# Tuning a nanobody against a Nif11 domain-containing protein

Target, a Nif11 domain-containing protein from Planctomycetota (possibly one domain of it): MKTSISIEQYLQKVARFSASDYGKMIRDQFKDIEGSSELAMLVAPSDEELEQLKKAVAIMTPAEKQNAADLTDEQIQKIAADAQIDPAILAIFINGYILHCKHAS

Starting binder, a nanobody: EVQLVESGGGVVQPGGSLRLSCAASGSSFVFDIMYWYRQAAGIERELIATINIVGIALYVDSVKGRFTISRDNSENTMYLQMNSLRAEDTGLYYCAAEYFGPDEDYEYWGQGTLVTVSS

This is the structural model for those sequences.
């Protein structure tokens, strides 16, 4: 039986996958398609994108972490502004977390 | 102790085929990612094919359409089917695997199996 995964645990899982040679290769596959950087980030965020995500997760309140799958677009924008990161990067990451939680639970 | 052992290497003519195997022993878990690397003499080891836990495979351009990676999670074994072999495919072929554990990550390497393509 799988336990539910926190957003911090999900971030670590994404980071380990993105650092693998598999993650690097799949990201390279998307680089030649215009607009594909969003798709590449869904699969394997870059080192810069991961650093931004670490900053955002670090400043989230306990309530925001516990309810990360229910964050509104306005809450995501506010977290990204407070962390001084690109809100699109955070939004893509939160959507990936939501999908992971639906299939993992 | 987890060990990866490659087999199936040998001498083959250009245009020929070989099937490599990588058998894992001592593991109670399924690897998250498995890889085939090759190393020609005097050159750095290069990734050629990789496969994730559900069987989705990726290849470098030089082997696409000629090589097929697969895995059998129940036997803890990975394969590389190599068709239409060329002289430039000559080298040592290594398998590698990663396991993302609860507390730490593990990386395992085989010792390599030699493939020689010559007429």
């Amino acid at each position: 039986m799988k336990t539910s995964i926190s957003i911090e645990q999900y971030l670590q899982k994404v980071a380990r996958f993105s650092a693998s040679d598999y993650g690097k290769m799949i990201r390279d596959q998307f680089k030649d398609i215009e607009g594909s950087s969003e798709l590449a980030m869904l699969v394997a965020p870059s080192d810069e994108e991961l650093e931004q995500l670490k900053k955002a997760v670090a400043i989230m309140t306990p309530a925001e972490k516990q309810n990360a799958a229910d964050l509104t677009d306005e809450q995501i924008q506010k977290i990204a502004a407070d962390a001084q990161i690109d809100p699109a990067i955070l939004a893509i990451f939160i959507n990936g977390y939501i999908l992971h939680c639906k299939h993992a639970s | 102790e987890v060990q990866l052992v490659e087999s199936g290497g040998g001498v083959v003519q250009p245009g020929g085929s070989l099937r490599l195997s990588c058998a894992a022993s001592g593991s109670s878990f399924v690897f998250d990612i498995m890889y085939w690397y090759r190393q020609a003499a005097g050159i750095e080891r290069e990734l050629i094919a990789t496969i994730n836990i559900v069987g989705i495979a990726l290849y470098v351009d030089s082997v696409k359409g000629r090589f097929t990676i697969s895995r059998d999670n129940s036997e803890n074994t990975m394969y590389l089917q190599m068709n239409s072999l060329r002289a430039e495919d000559t080298g040592l072929y290594y398998c590698a695997a990663e396991y993302f554990g609860p507390d730490e990550d593990y990386e395992y390497w085989g010792q390599g199996t030699l493939v020689t393509v010559s007429s």

The site is almost entirely helical. The target's Phe17, Tyr22, Met25 and Ile26 offer a largely hydrophobic surface, with charged Arg16 and Asp21 alongside. Numbering runs sequentially along each chain and follows no antibody scheme. All structures and outcomes here come from computation, not measurement.

In the starting nanobody, CDR1 rests Ile33 against the target's Phe17 and Tyr22, while binder Tyr35 and Tyr37 hydrogen-bond to target Asp21. CDR2 surrounds target Tyr22 with Thr50, Asn52, Ile56 and Leu58, and CDR3 holds target Arg16 with Phe100, Gly101 and Asp105. Each variant is made from, and compared with, the best design so far, called the baseline.

1. p.Tyr35Arg + p.Asn52Met + p.Leu58Phe scores about level with the baseline. Binder positions 35 and 52 give up their hydrogen bonds to the target's Asp21 and Tyr22. In a shifted pose, Met52 meets target Phe17 and Val43, and Phe58 meets target Ile26 and Phe30. New hydrophobic contact may offset the lost polar bonds, but the substitutions are not kept.

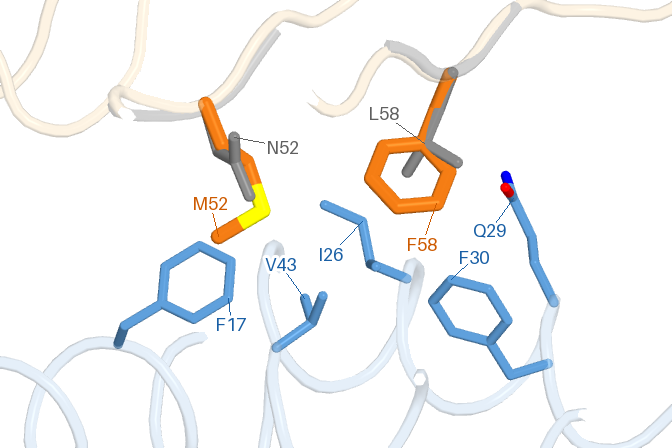
p.Leu58Phe and p.Asn52Met near target Phe17, Ile26, Phe30 and Val43, with the old binder laid onto the new pose (old side chains gray, new ones orange, target residues blue). The close-ups each come from a single predicted structure, whose polar contacts are dashed; a bond that most other predictions lack is treated as absent in the text.

2. p.Ile33Trp + p.Ile51Phe + p.Leu58Met leaves predicted binding essentially unchanged. The nanobody sits differently, with its bulky Trp33 keeping target Phe17 but exchanging Tyr22 for Ile26 and Val43. Binder Met58 lies against the target's Ile26, Gln29, Phe30 and Val43, while Phe51 finds no lasting partner. One hydrophobic arrangement seems to replace another of similar worth.

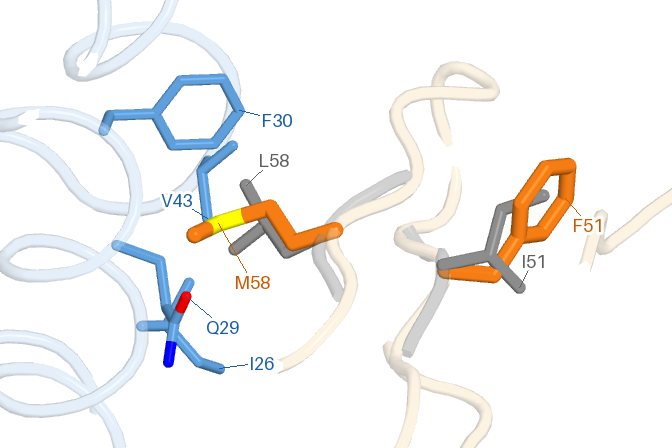
p.Leu58Met and p.Ile51Phe with target Ile26, Gln29, Phe30 and Val43, the old binder overlaid on the new pose.

3. For p.Asp105Asn, the predicted effect is neutral. The uncharged amide in CDR3 still rests against target Arg16 but cannot form aspartate's salt bridge. That charge pair apparently contributes little, as is common where water competes for the charges.

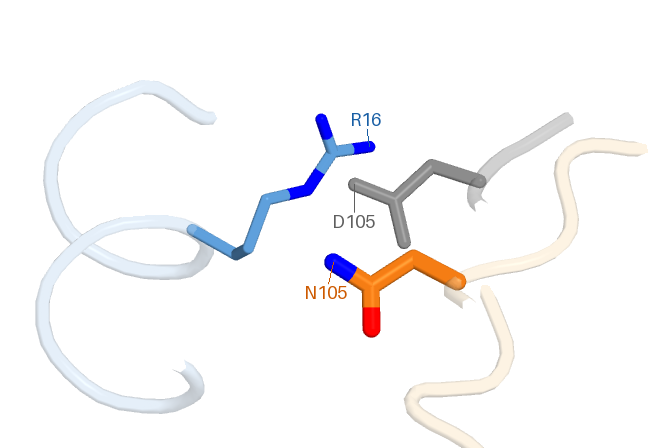
p.Asp105Asn beside target Arg16.

4. p.Thr50Glu + p.Ile56Gln + p.Leu58Tyr roughly ties with the baseline. In a different pose, binder Glu50 hydrogen-bonds to target Tyr22, while position 56 loses its backbone bond to that residue and touches target Phe30. Tyr58 leaves leucine's hydrophobic partners for a hydrogen bond to target Gln29. The CDR2 gains and losses appear to cancel.

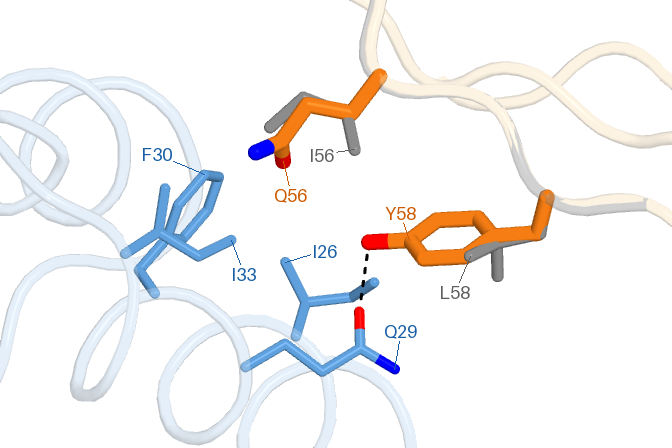
p.Leu58Tyr and p.Ile56Gln with the target's Ile26, Gln29, Phe30 and Ile33, the old binder overlaid on the new pose.

5. p.Ile51Asn makes no real difference to the prediction. This CDR2 position only grazes target Tyr22 with either side chain, which probably explains why a polar residue is tolerated. The starting design remains the baseline.

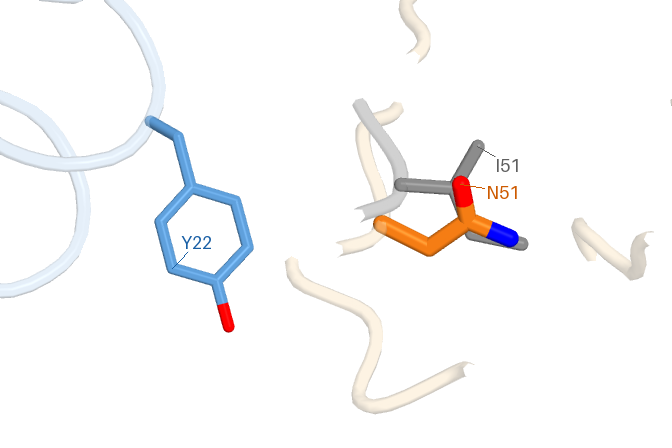
p.Ile51Asn near target Tyr22.

6. p.Leu58Asp + p.Tyr59His + p.Phe100Tyr is predicted to diminish binding sharply. The variant cannot be placed reliably, so only the old contacts offer clues. Binder Leu58 lies on target Tyr22, Met25 and Ile26, Tyr59 skims Met25, and binder Phe100 covers target Arg16 and Phe17. Burying a carboxylate at 58 could be costly, though the three effects cannot be separated.

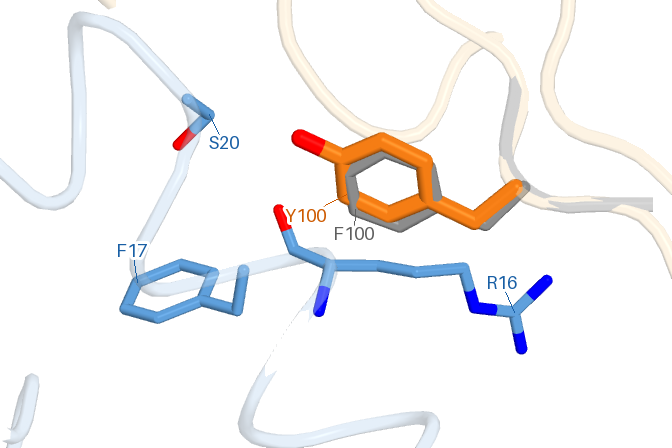
p.Phe100Tyr near target Arg16, Phe17 and Ser20, the variant laid onto the earlier pose.

7. p.Phe100Pro comes out behind in the prediction. It removes the CDR3 aromatic ring that lies against target Arg16 and Phe17, and no dependable pose remains. Proline also restricts the backbone, so either lost packing or an altered loop shape could be responsible.

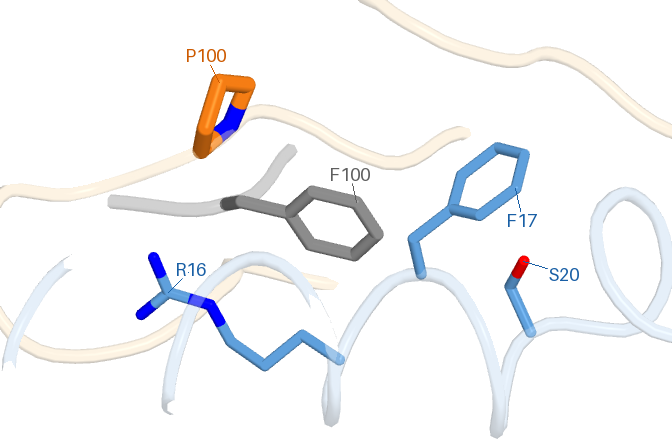
p.Phe100Pro with target Arg16, Phe17 and Ser20.

8. p.Leu58Lys scores far below the baseline. This single substitution is enough to leave the nanobody's placement uncertain. Leucine sits on the target's Tyr22, Met25 and Ile26, and that patch likely offers a charged amine nothing in return for shedding its water.

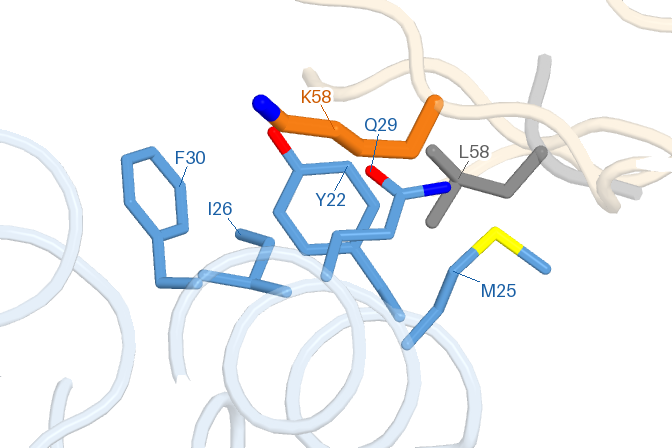
p.Leu58Lys among target Tyr22, Met25, Ile26, Gln29 and Phe30.

9. With p.Ile56Lys + p.Leu58Ile + p.Phe100Trp, the predicted effect is negative. The new contacts are too uncertain to read. A charge arrives where the binder's backbone bonds to target Tyr22, the side chain at 58 branches differently, and a larger ring must fit beside target Arg16 and Phe17. Any of these might disturb the fit.

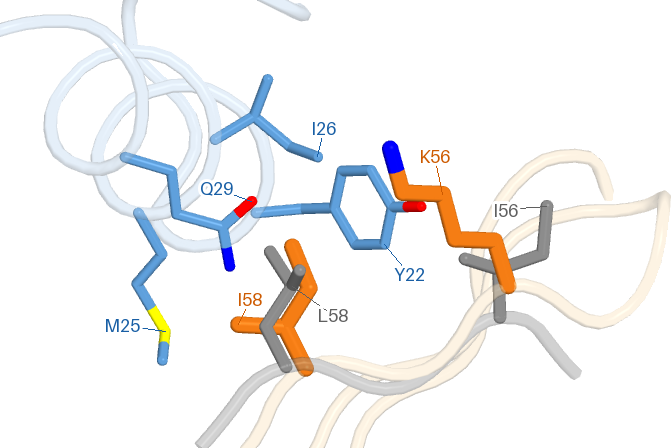
p.Leu58Ile and p.Ile56Lys with target Tyr22, Met25, Ile26 and Gln29.

10. p.Tyr35Arg + p.Tyr59Arg + p.Asp105Arg falls behind in the prediction. No trustworthy pose emerges. The arginines replace a tyrosine that contacts target Asp21 and Tyr22, another that brushes target Met25, and the salt-bridge partner of target Arg16. Arg35 and a neutral residue at 105 are tolerated in variants 1 and 3, so repulsion from Arg16 or the accumulated positive charge is a plausible cause.

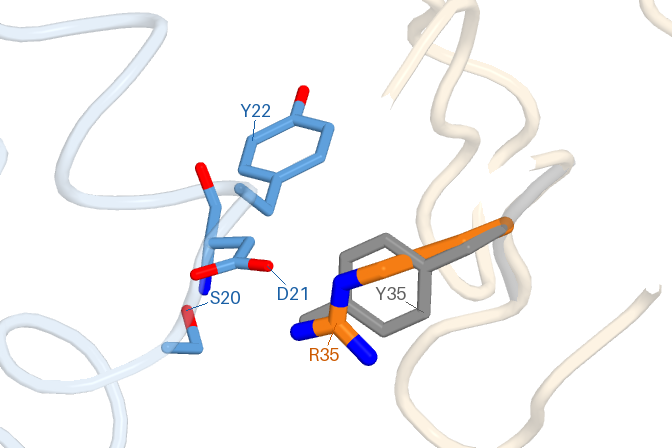
p.Tyr35Arg near target Ser20, Asp21 and Tyr22, the variant laid onto the earlier pose.

11. For p.Asn52Arg + p.Ile56Thr + p.Gly101Arg, the predicted effect is strongly negative. In the baseline, Asn52 and the Ile56 backbone hydrogen-bond to target Tyr22, and the Gly101 backbone bonds to target Arg16. Two long cations may crowd these spots or repel Arg16, but without a reliable pose this is conjecture.

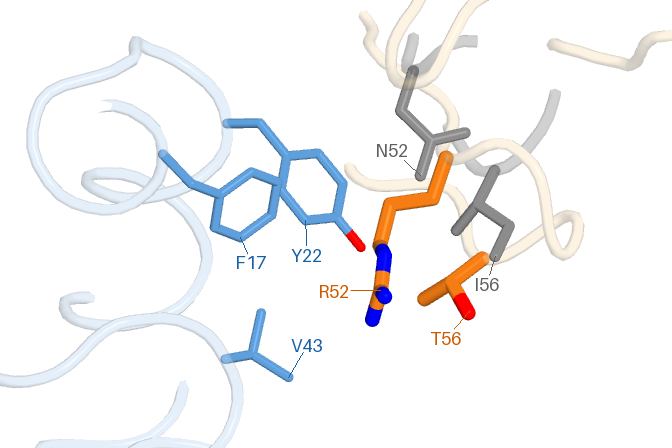
p.Asn52Arg and p.Ile56Thr with target Phe17, Tyr22 and Val43.

12. p.Glu98Tyr is predicted to boost binding and becomes the new baseline. Local contacts do not explain why: the CDR3 glutamate hardly reaches target Ser20, and the tyrosine has no consistent target partner. Elsewhere, binder Asp32 gains contact with target Phe17, and binder Ile53 with target His100 and His103. The effect may be indirect, through the way the loops settle.

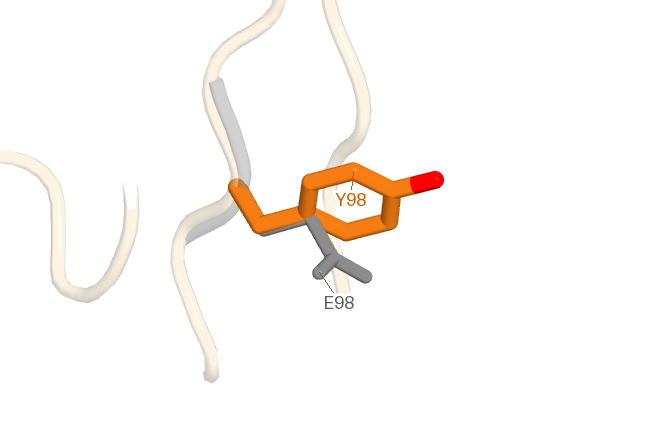
p.Glu98Tyr, the old binder overlaid on the new pose, with no target residue close enough to draw.

13. p.Asp32Tyr + p.Ile33Ser + p.Leu58Val scores far below the Tyr98 baseline. Its binding geometry is unresolved. In that baseline, Asp32 forms a salt bridge with target Lys13, which tyrosine cannot do. Ser33 offers less hydrophobic surface to target Phe17 and Tyr22, and Val58 changes the shape facing target Met25 and Ile26. The loss cannot be pinned on any one of them.

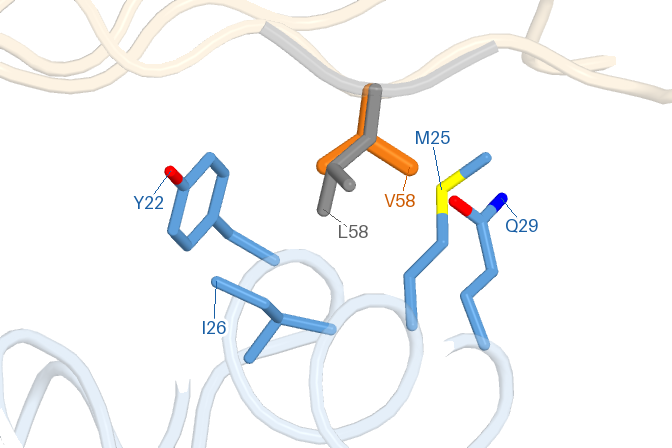
p.Leu58Val near target Tyr22, Met25, Ile26 and Gln29, the variant laid onto the earlier pose.

14. p.Ile33Tyr + p.Leu58Gln + p.Asp105Trp comes out far behind in the prediction. Again the complex has no convincing arrangement. Polar groups enter both binder positions that flank target Tyr22, and a bulky ring replaces the salt bridge to target Arg16. A poorer match to the hydrophobic patch is one possible reading.

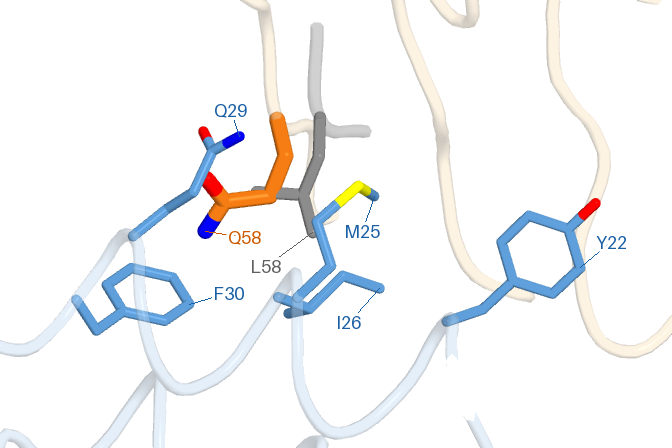
p.Leu58Gln among target Tyr22, Met25, Ile26, Gln29 and Phe30.

15. p.Val30Thr + p.Ile33Trp + p.Phe100Gln is predicted to diminish binding. The pose shifts, Thr30 loses valine's contact with target Ala104, and Trp33 keeps target Phe17 but trades Tyr22 for Val43. Gln100 hydrogen-bonds to the backbone of target Lys13 but no longer covers Arg16 and Phe17. Since Trp33 is tolerated in variant 2 and replacing Phe100 hurts in variant 7, the missing phenyl ring is a reasonable suspect.

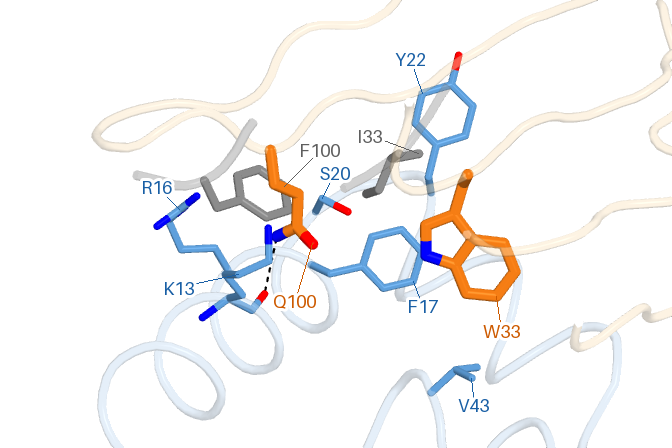
p.Phe100Gln and p.Ile33Trp with target Lys13, Arg16, Phe17, Tyr22 and Val43.

16. p.Ile33Leu + p.Leu58Ala + p.Gly101Gln scores far above the baseline and is carried forward. Leu33 retains target Phe17 and Tyr22, and Gln101 keeps the backbone bond to target Arg16, now joined by one from binder Pro102. Ala58 stays on target Met25 and Ile26 while exchanging Tyr22 for Gln29. Nearby, the backbone of binder Ala57 gains a hydrogen bond to Gln29, and binder Ile56 reaches target Val43. A smaller residue at 58 may let CDR2 approach more closely, although the credit belongs to the three substitutions together.

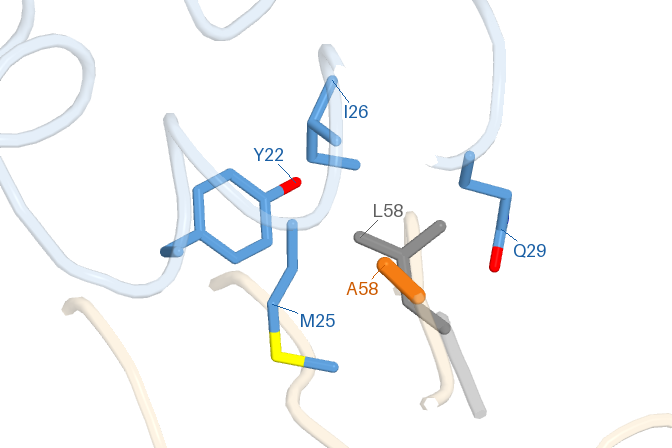
p.Leu58Ala with target Tyr22, Met25, Ile26 and Gln29.

The best design overall is variant 16, which carries p.Ile33Leu + p.Leu58Ala + p.Glu98Tyr + p.Gly101Gln. It comes out far ahead of the start in the prediction, with a confidently modelled interface.

Final binder: EVQLVESGGGVVQPGGSLRLSCAASGSSFVFDLMYWYRQAAGIERELIATINIVGIAAYVDSVKGRFTISRDNSENTMYLQMNSLRAEDTGLYYCAAYYFQPDEDYEYWGQGTLVTVSS

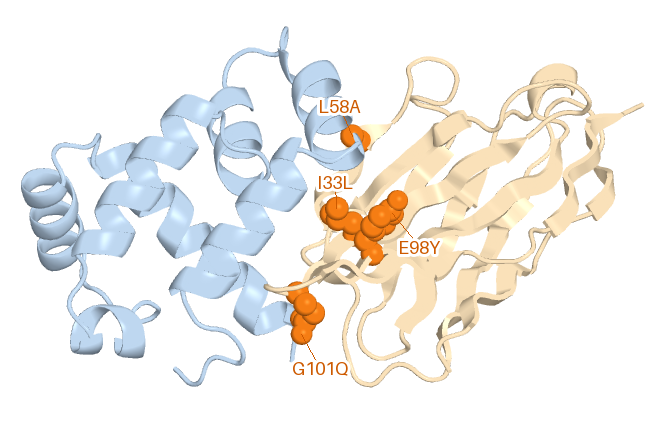
The whole final complex, with the target pale blue, the binder pale orange and the side chains that differ from the start as orange spheres.

The predictions favor a binder that covers the target's Phe17, Tyr22, Met25 and Ile26 with nonpolar side chains and adds hydrogen bonds around them. The best combination has leucine at binder position 33 and a small alanine at 58, together with Gln101 and the indirectly helpful Tyr98. Binder Tyr35, Asn52 and the Ile56 backbone bond to target Tyr22, and the backbone at 57 and 59 bonds to target Gln29. The binder's aliphatic Val30, Ile53 and Val54 extend the interface onto the target's stretch from Leu99 to Ala104.

In CDR3, the predictions favor phenylalanine at 100 against target Arg16 and Phe17, with backbone bonds from 101 and 102 to that arginine. Position 105 accepts either aspartate or asparagine. The clearest things to avoid are lysine at 58 and proline at 100, each tested alone. Combined substitutions also argue, less firmly, against aspartate or glutamine at 58, other replacements for Phe100, and arginines placed next to the target's Arg16.